The target is an uncharacterized 12.7 kDa protein from the lys 3' region of Haemophilus phage HP1: MEKLYLDLLITGEDITLDSGNQPLICDNRISIAQDIKHAILESGLATQLIAERSRILRRDIILQMVLLVEEDVRLIPGTVSISEERLGQLFITAETYEFGRLDELELRLNE

The starting binder is an antibody Fv: VH: QVQLQQSGPRLVRPSQTLSLTCAISGDSISNSASRWSWIRQSPSRGLEWLGRTLYTTIPLNDYAVSVKSRITVNPDTSRNQFTLQLNSVTPEDTALYYCARSYFDRGRRSSGALDYWGQGTLVTVSS VL: QSALTQPASVSGSPGQSITISCTGTSSDVGRYFLVNWYQQHPDKAPKVLLYENNKRASGVSSRFSGSKSGNTASLTISGLQAEDQADYHCSSARRFARAVFGGGTKLTVL

Computed backbone of the complex, before any changes:
């Protein structure tokens, strides 16, 4: 059970297991986190942020990322926070209605 | 009061591009609280959401997986309208096409309800 | 994404109450996803009736009500009238506002 759970987490597949609800909670939080990263990367905002040199304009682009992420109905509006600690390094936090607070997500745009 | 007026060709040949336009009155394509969607309806698939645009400083687009490789939704802020382009159409793309708006209230949980709809355009894809 | 399951048709007599179900998975309709309902008369665009499971859109009669339990949402029409004869669609607001629709239900008023 524990090995199968870890193997499925590594692959990122969303499955239901017999052993209780802990695998479901972890899988859903991981799935939500992956969806957030994917939405930002596909939006064109990540590309726009990489190209922007003005600190004020970068903050505006990050606010637009927050607006995009808040469209996810699983997230509590007003709990989404995105910060840029270094150029192209974003940290994202959010709370979900069902699965608790997400672990802090790191998204690196420059590598 | 928001109104959506559709236009575009009703007959498209296979392998060509289906192109439709939705003109907006009573709201702005650049209103960041609004989302602008295309939906189609056929007897075999019922209502099917295709994609939406959200315009802020750039268009933020999202598309259904089933059409993602072929679809583009383009806002036009100067004409207050948005377009659908669906490339490489087949007869299976024959459907009644609608544009619609949803309103996002950041103060509460979004339902994604489509509160205003265009009149519909029946597009036939055939030789 | 998974289609939402609705009955293909329901019928009722004037004055009766009827209920249309909309069933999905926990990832479609579950306790944390909101369901919207649309009415569509022949040759007309759909019109929103209910949003956020049970909130009525502007101008919608209190005869229309909604509920959700588990993975099933329900639309109830009380005091059935001839003009209620239409197609009814449920929709779930998926992540990132991606909509999923049910197959639709044709309501016949006898």
């Amino acid at each position: 059970m524990e090995k199968l759970y870890l193997d499925l987490l590594i692959t990122g597949e969303d499955i239901t297991l017999d052993s209780g609800n802990q695998p479901l909670i972890c899988d859903n939080r991981i799935s939500i986190a992956q969806d957030i990263k994917h939405a930002i990367l596909e939006s064109g905002l990540a590309t726009q942020l990489i190209a922007e040199r003005s600190r004020i304009l970068r903050r505006d682009i990050i606010l637009q990322m927050v607006l995009l992420v808040e469209e996810d109905v699983r997230l509590i509006p007003g709990t989404v926070s995105i910060s840029e600690e270094r150029l192209g390094q974003l940290f994202i936090t959010a709370e979900t209605y069902e699965f608790g607070r997400l672990d802090e997500l790191e998204l690196r745009l420059n590598e | 009061q928001v109104q959506l007026q559709q236009s575009g060709p009703r007959l498209v040949r296979p392998s060509q591009t289906l192109s439709l336009t939705c003109a907006i009155s009573g709201d702005s394509i650049s209103n960041s609280a609004s989302r602008w969607s295309w939906i189609r309806q056929s007897p075999s698939r019922g209502l099917e959401w295709l994609g939406r645009t959200l315009y802020t400083t750039i268009p933020l687009n999202d598309y259904a997986v089933s059409v993602k490789s072929r679809i583009t939704v383009n806002p036009d802020t100067s004409r207050n309208q948005f377009t659908l382009q669906l490339n490489s159409v087949t007869p299976e793309d024959t459907a009644l096409y609608y544009c619609a708006r949803s309103y996002f209230d950041r103060g509460r949980r979004s339902s994604g309800a489509l509160d205003y709809w265009g009149q519909g355009t029946l597009v036939t894809v055939s030789s | 994404q998974s289609a939402l399951t609705q009955p293909a048709s329901v019928s009722g007599s004037p004055g009766q109450s009827i209920t249309i179900s909309c069933t999905g998975t926990s990832s479609d309709v579950g306790r944390y996803f909101l369901v919207n309902w649309y009415q569509q008369h022949p040759d007309k665009a759909p019109k929103v009736l209910l949003y956020e499971n049970n909130k009525r859109a502007s101008g919608v009669s209190s005869r229309f009500s909604g509920s959700k339990s588990g993975n099933t949402a329900s639309l109830t029409i009380s005091g059935l009238q001839a003009e209620d004869q239409a197609d009814y669609h449920c929709s779930s607001a998926r992540r990132f506002a991606r909509a999923v629709f049910g197959g639709g239900t044709k309501l016949t008023v006898l």

The target site is largely helical and acidic, with D35, E42, E70, E71, D72 and E98. It also offers nonpolar I36, A39, L45, L67 and V73, polar Q48 and Q64, aromatic Y97 and basic R74. Numbering is sequential along each chain and follows no antibody scheme.

All structures and effects here are computed rather than measured, with each outcome resting on how a predicted interface is rated. Each mutant is built from and compared with the template, the best design so far.

## Mutant 1

Heavy-chain T56H + light-chain R95S + F96L leaves predicted binding about the same. Histidine keeps threonine's packing on target Q64 without its hydrogen bond, and leucine covers less surface than phenylalanine. Serine gives up a salt bridge to target D35 but removes a positive charge near target R74, which may partly compensate.

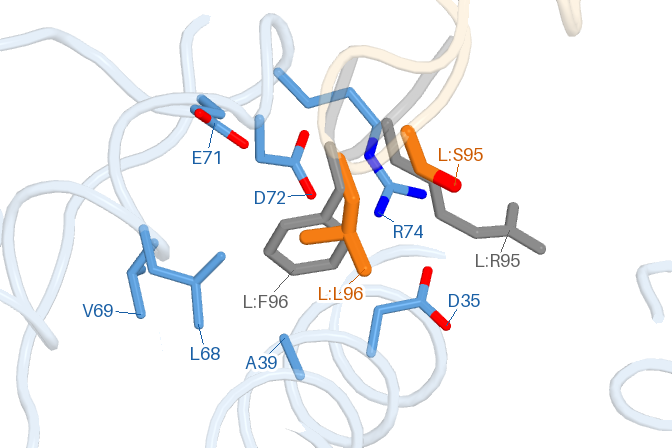
Light-chain R95S + F96L by target D35, A39 and R74, with old side chains gray, new ones orange and target residues blue. Throughout, dashed lines are the polar contacts of just the one model drawn; some don't hold up in repeat predictions, and the text doesn't count them.

## Mutant 2

Heavy-chain R35Y + light-chain F96A + A97R is predicted to destabilize the complex greatly. It removes an arginine paired with target E71 and a ring lying against target D35, I36, A39 and D72. The mutant cannot be placed reliably, so its contacts are unknown, and no single replacement can be blamed.

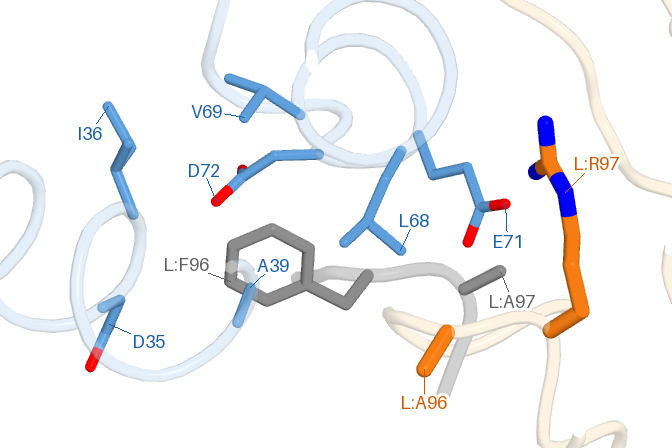
Light-chain F96A + A97R with target I36, A39 and E71.

## Mutant 3

Heavy-chain F104Y makes little difference to predicted stability. Phenylalanine packs against target E70 and E71, whereas tyrosine meets L67 and E70 and hydrogen-bonds to the latter. The binder shifts and loses its salt bridge to target D35, perhaps cancelling the gain.

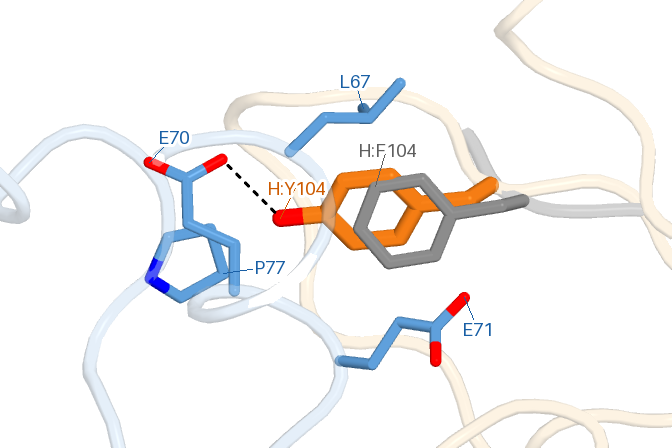
Heavy-chain F104Y beside target L67, E70 and E71.

## Mutant 4

Light-chain F33Y is neither a better nor a poorer predicted binder. The ring stays on target V73 but leaves R74, which light-chain Y32 picks up. The added hydroxyl brings no evident benefit.

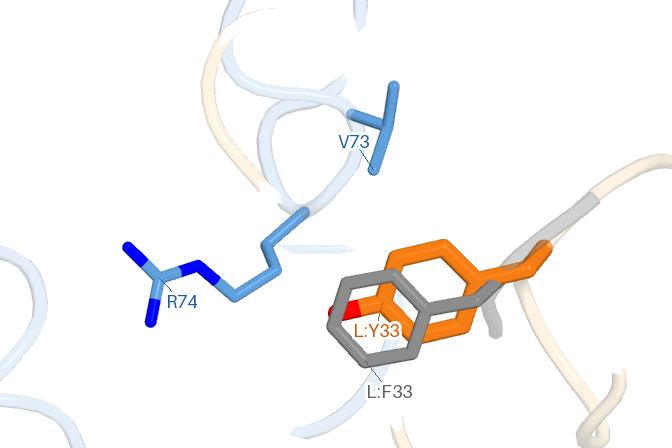
Light-chain F33Y with target V73 and R74.

## Mutant 5

Heavy-chain I58G + F104K is a poorer predicted binder. Glycine loses isoleucine's packing against target G44, L45 and Q48, and lysine only grazes target E70. The binder moves, and salt bridges to target E70 and D35 break. Lost packing at either position could be responsible.

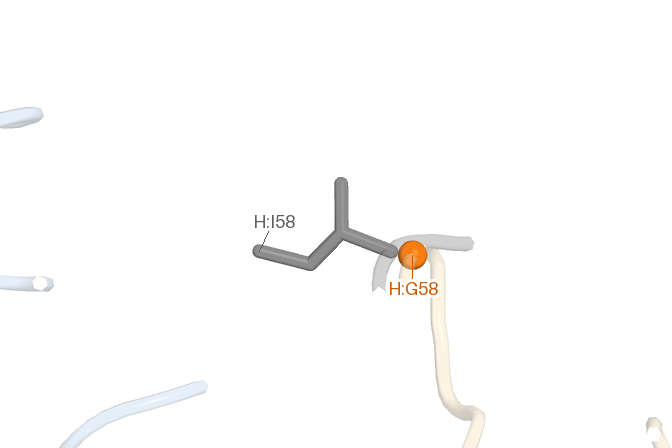
Heavy-chain I58G, with the old binder laid onto the new pose.

## Mutant 6

With light-chain F96H + A97K, predicted stability is essentially unchanged. Both new residues form backbone hydrogen bonds with target E71 in a shifted pose. Histidine, however, abandons phenylalanine's contacts with target D35, I36 and A39, suggesting an even trade.

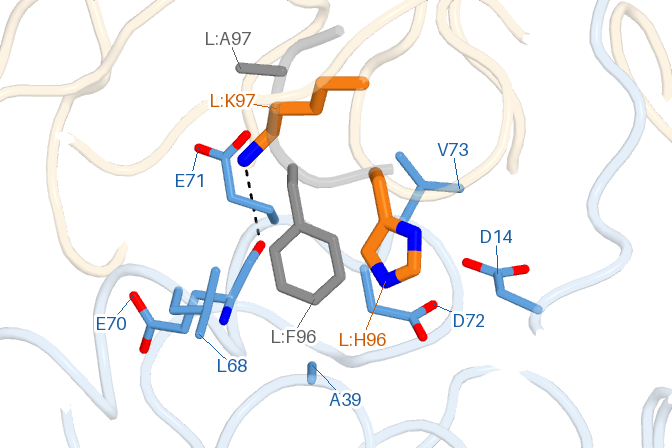
Light-chain F96H + A97K near target E70, E71 and D72.

## Mutant 7

Heavy-chain R108K + S110P + light-chain R95K is predicted to stabilize the complex slightly and becomes the template. Proline rests on target E71 and V73, where serine made little contact. Light-chain K95 keeps the salt bridge to target D35 without crowding the positive R74. Either could help, while heavy-chain position 108 stays peripheral.

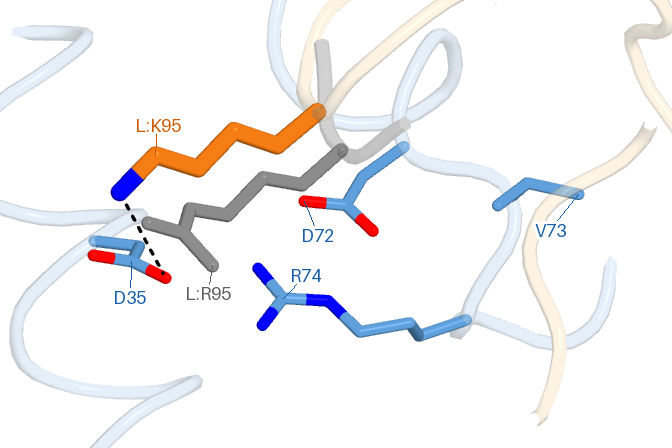
Light-chain R95K with target D35 and R74.

## Mutant 8

Heavy-chain L54F + T57S + light-chain F33Y roughly matches the template in predicted binding. Serine adds a hydrogen bond to target D60, but phenylalanine, like the leucine before it, hardly reaches the target. Tyrosine simply preserves the packing on target V73 and R74.

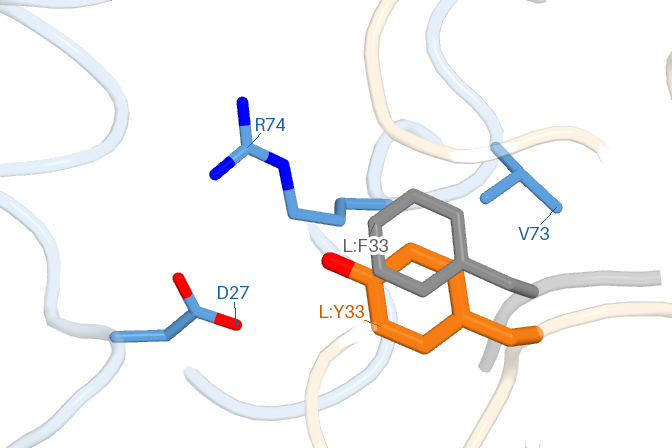
Light-chain F33Y near target D27, V73 and R74.

## Mutant 9

Light-chain L34M + K95N + F96Y has no clear effect on predicted stability. Methionine loses leucine's contact with target V73, and asparagine exchanges the salt bridge to target D35 for a hydrogen bond to the V73 backbone. Tyrosine bonds to target E71 and D72, so gains appear to balance losses.

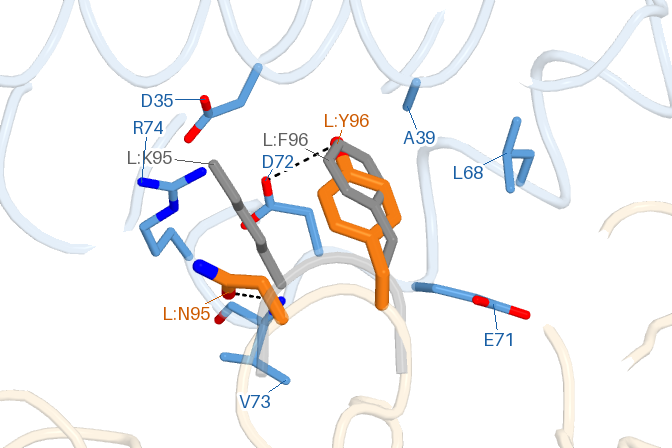
Light-chain K95N + F96Y among target D35, E71, D72 and V73.

## Mutant 10

Heavy-chain T57S + R109P is predicted to destabilize the complex. Serine gains hydrogen bonds to target Q48 and Q64, while proline lies on target P77 instead of reaching Y97 as arginine does. Losing that long side chain may outweigh the new bonds, though this pair cannot separate the effects.

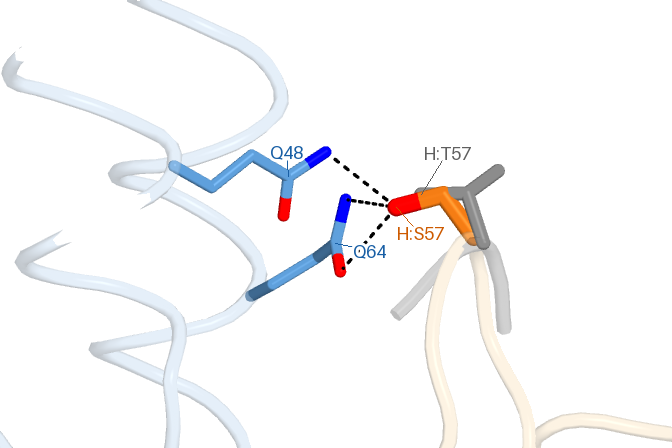
Heavy-chain T57S by target Q48 and Q64, with the old binder laid onto the new pose.

## Mutant 11

Heavy-chain T57K + R106L gives a slightly poorer predicted binder. Lysine gains a salt bridge to target D60, while leucine swaps arginine's bridge to target E70 for packing on L67 and E70. One ion pair may not be worth another, even on an acidic surface.

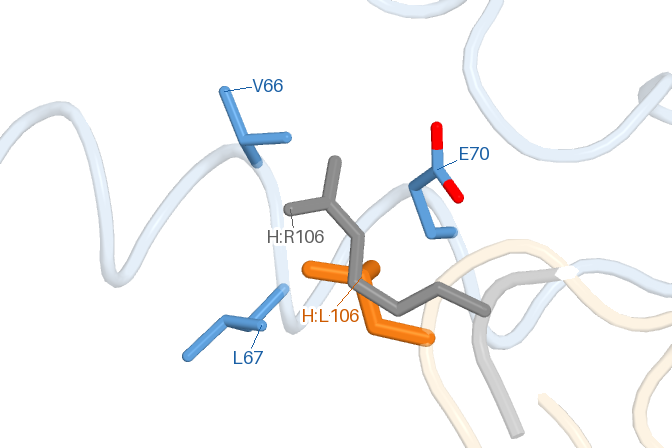
Heavy-chain R106L beside target V66, L67 and E70.

## Mutant 12

Light-chain A97S is a slightly better predicted binder and is carried forward. Alanine only brushes target E71, whereas serine hydrogen-bonds to that residue's backbone through both its own backbone and its hydroxyl. A small polar group seems to suit this close approach.

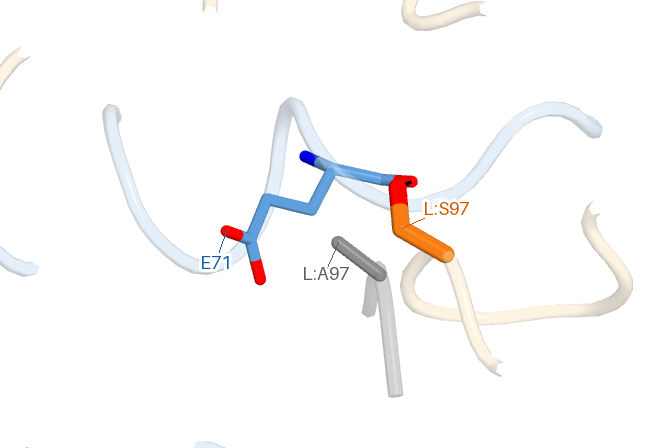
Light-chain A97S with target E71.

## Mutant 13

Heavy-chain R109P, now alone, is predicted to destabilize the complex greatly. Packing on target Y97 disappears, and proline scarcely meets target P77. Heavy-chain T56 and T57 also lose their hydrogen bonds to target Q64. Proline removes a charge and constrains the backbone, so it may disturb how the whole binder sits.

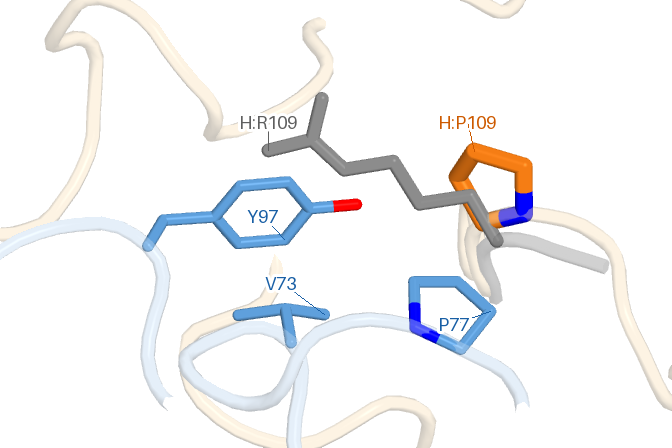
Heavy-chain R109P with target V73, P77 and Y97.

## Mutant 14

Heavy-chain F104R is predicted to stabilize the complex slightly and joins the template. The ring's packing on target L67, E70 and E71 gives way to a salt bridge with E71, plus packing on E70 and a hydrogen bond to its backbone. Heavy-chain R52 loses its own bridge to target E71, possibly limiting the gain.

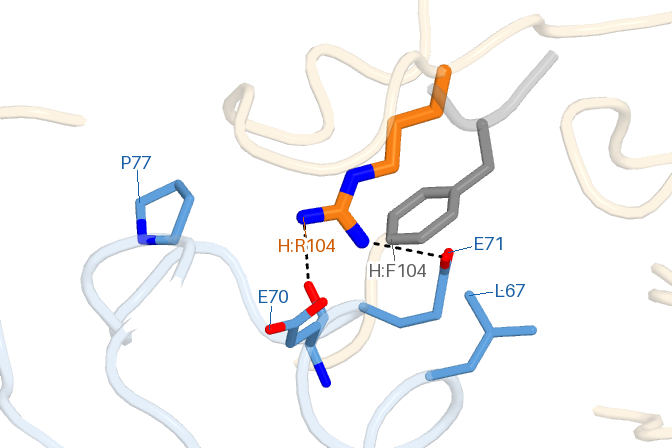
Heavy-chain F104R beside target L67, E70 and E71.

## Mutant 15

Heavy-chain T57S + light-chain Y32L is a better predicted binder, and both replacements are kept. Serine hydrogen-bonds to target Q48 as well as Q64. Leucine gives up tyrosine's contacts with target R74, Y97 and E98, while heavy-chain R109 and light-chain A93 settle against target V73. The smaller residue may allow closer seating, but neither replacement is tested alone.

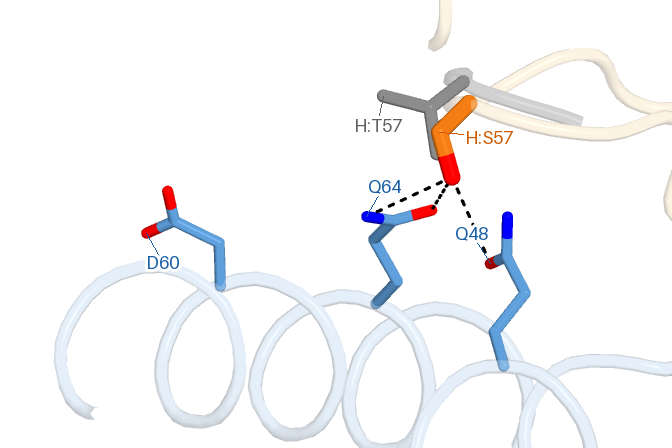
Heavy-chain T57S among target Q48, D60 and Q64.

## Mutant 16

Heavy-chain L54F by itself yields a poorer predicted binder. Both leucine and phenylalanine lie against target E71, so the local contact does not explain this. Elsewhere, heavy-chain S57 loses a hydrogen bond to target Q64 and heavy-chain R104 loses packing on target E70, hinting that the ring displaces its neighbours.

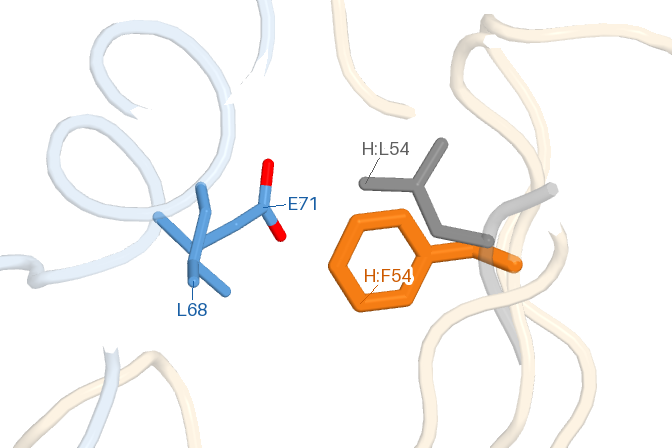
Heavy-chain L54F near target L68 and E71.

## What the target wants

The best design is mutant 15, a far better predicted binder than the start. It carries heavy-chain T57S + F104R + R108K + S110P and light-chain Y32L + R95K + A97S.

Its sequence is: VH: QVQLQQSGPRLVRPSQTLSLTCAISGDSISNSASRWSWIRQSPSRGLEWLGRTLYTSIPLNDYAVSVKSRITVNPDTSRNQFTLQLNSVTPEDTALYYCARSYRDRGKRPSGALDYWGQGTLVTVSS VL: QSALTQPASVSGSPGQSITISCTGTSSDVGRLFLVNWYQQHPDKAPKVLLYENNKRASGVSSRFSGSKSGNTASLTISGLQAEDQADYHCSSARKFSRAVFGGGTKLTVL

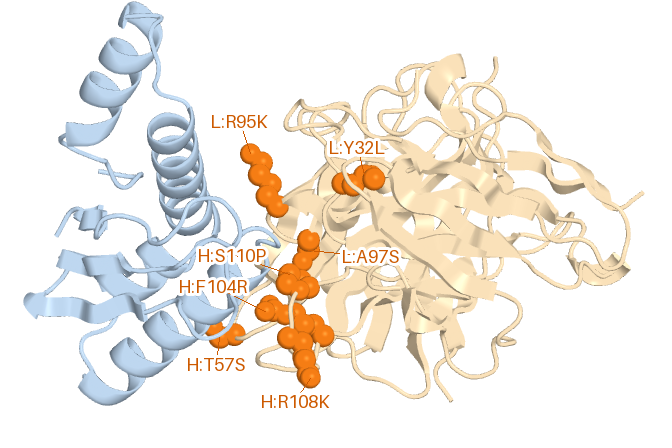
The final complex, with the target pale blue, the binder pale orange and side chains that differ from the start as orange spheres.

The predictions favor surrounding target E71 with positive charge and hydrogen bonds, from arginines at heavy-chain 35 and 104 and a small serine at light-chain 97. Further basic residues meet the outlying acids: light-chain K95 pairs with target D35, light-chain R31 with target E98, and heavy-chain K68 with target E42.

Packing completes the favored interface. Heavy-chain R109 spans target V73 and Y97, with heavy-chain P110 alongside. Bulky nonpolar side chains at heavy-chain 58 and light-chain 96 cover the patches around target L45 and A39, respectively. Small hydroxyl residues at heavy-chain 56 and 57 bond to the target's glutamines.

The predictions argue most clearly against proline at heavy-chain 109 and, in the final setting, phenylalanine at heavy-chain 54. Combined replacements also caution against removing heavy-chain R35 or cutting heavy-chain I58 or light-chain F96 down to the smallest residues. Throughout, a new contact has to be weighed against those lost elsewhere.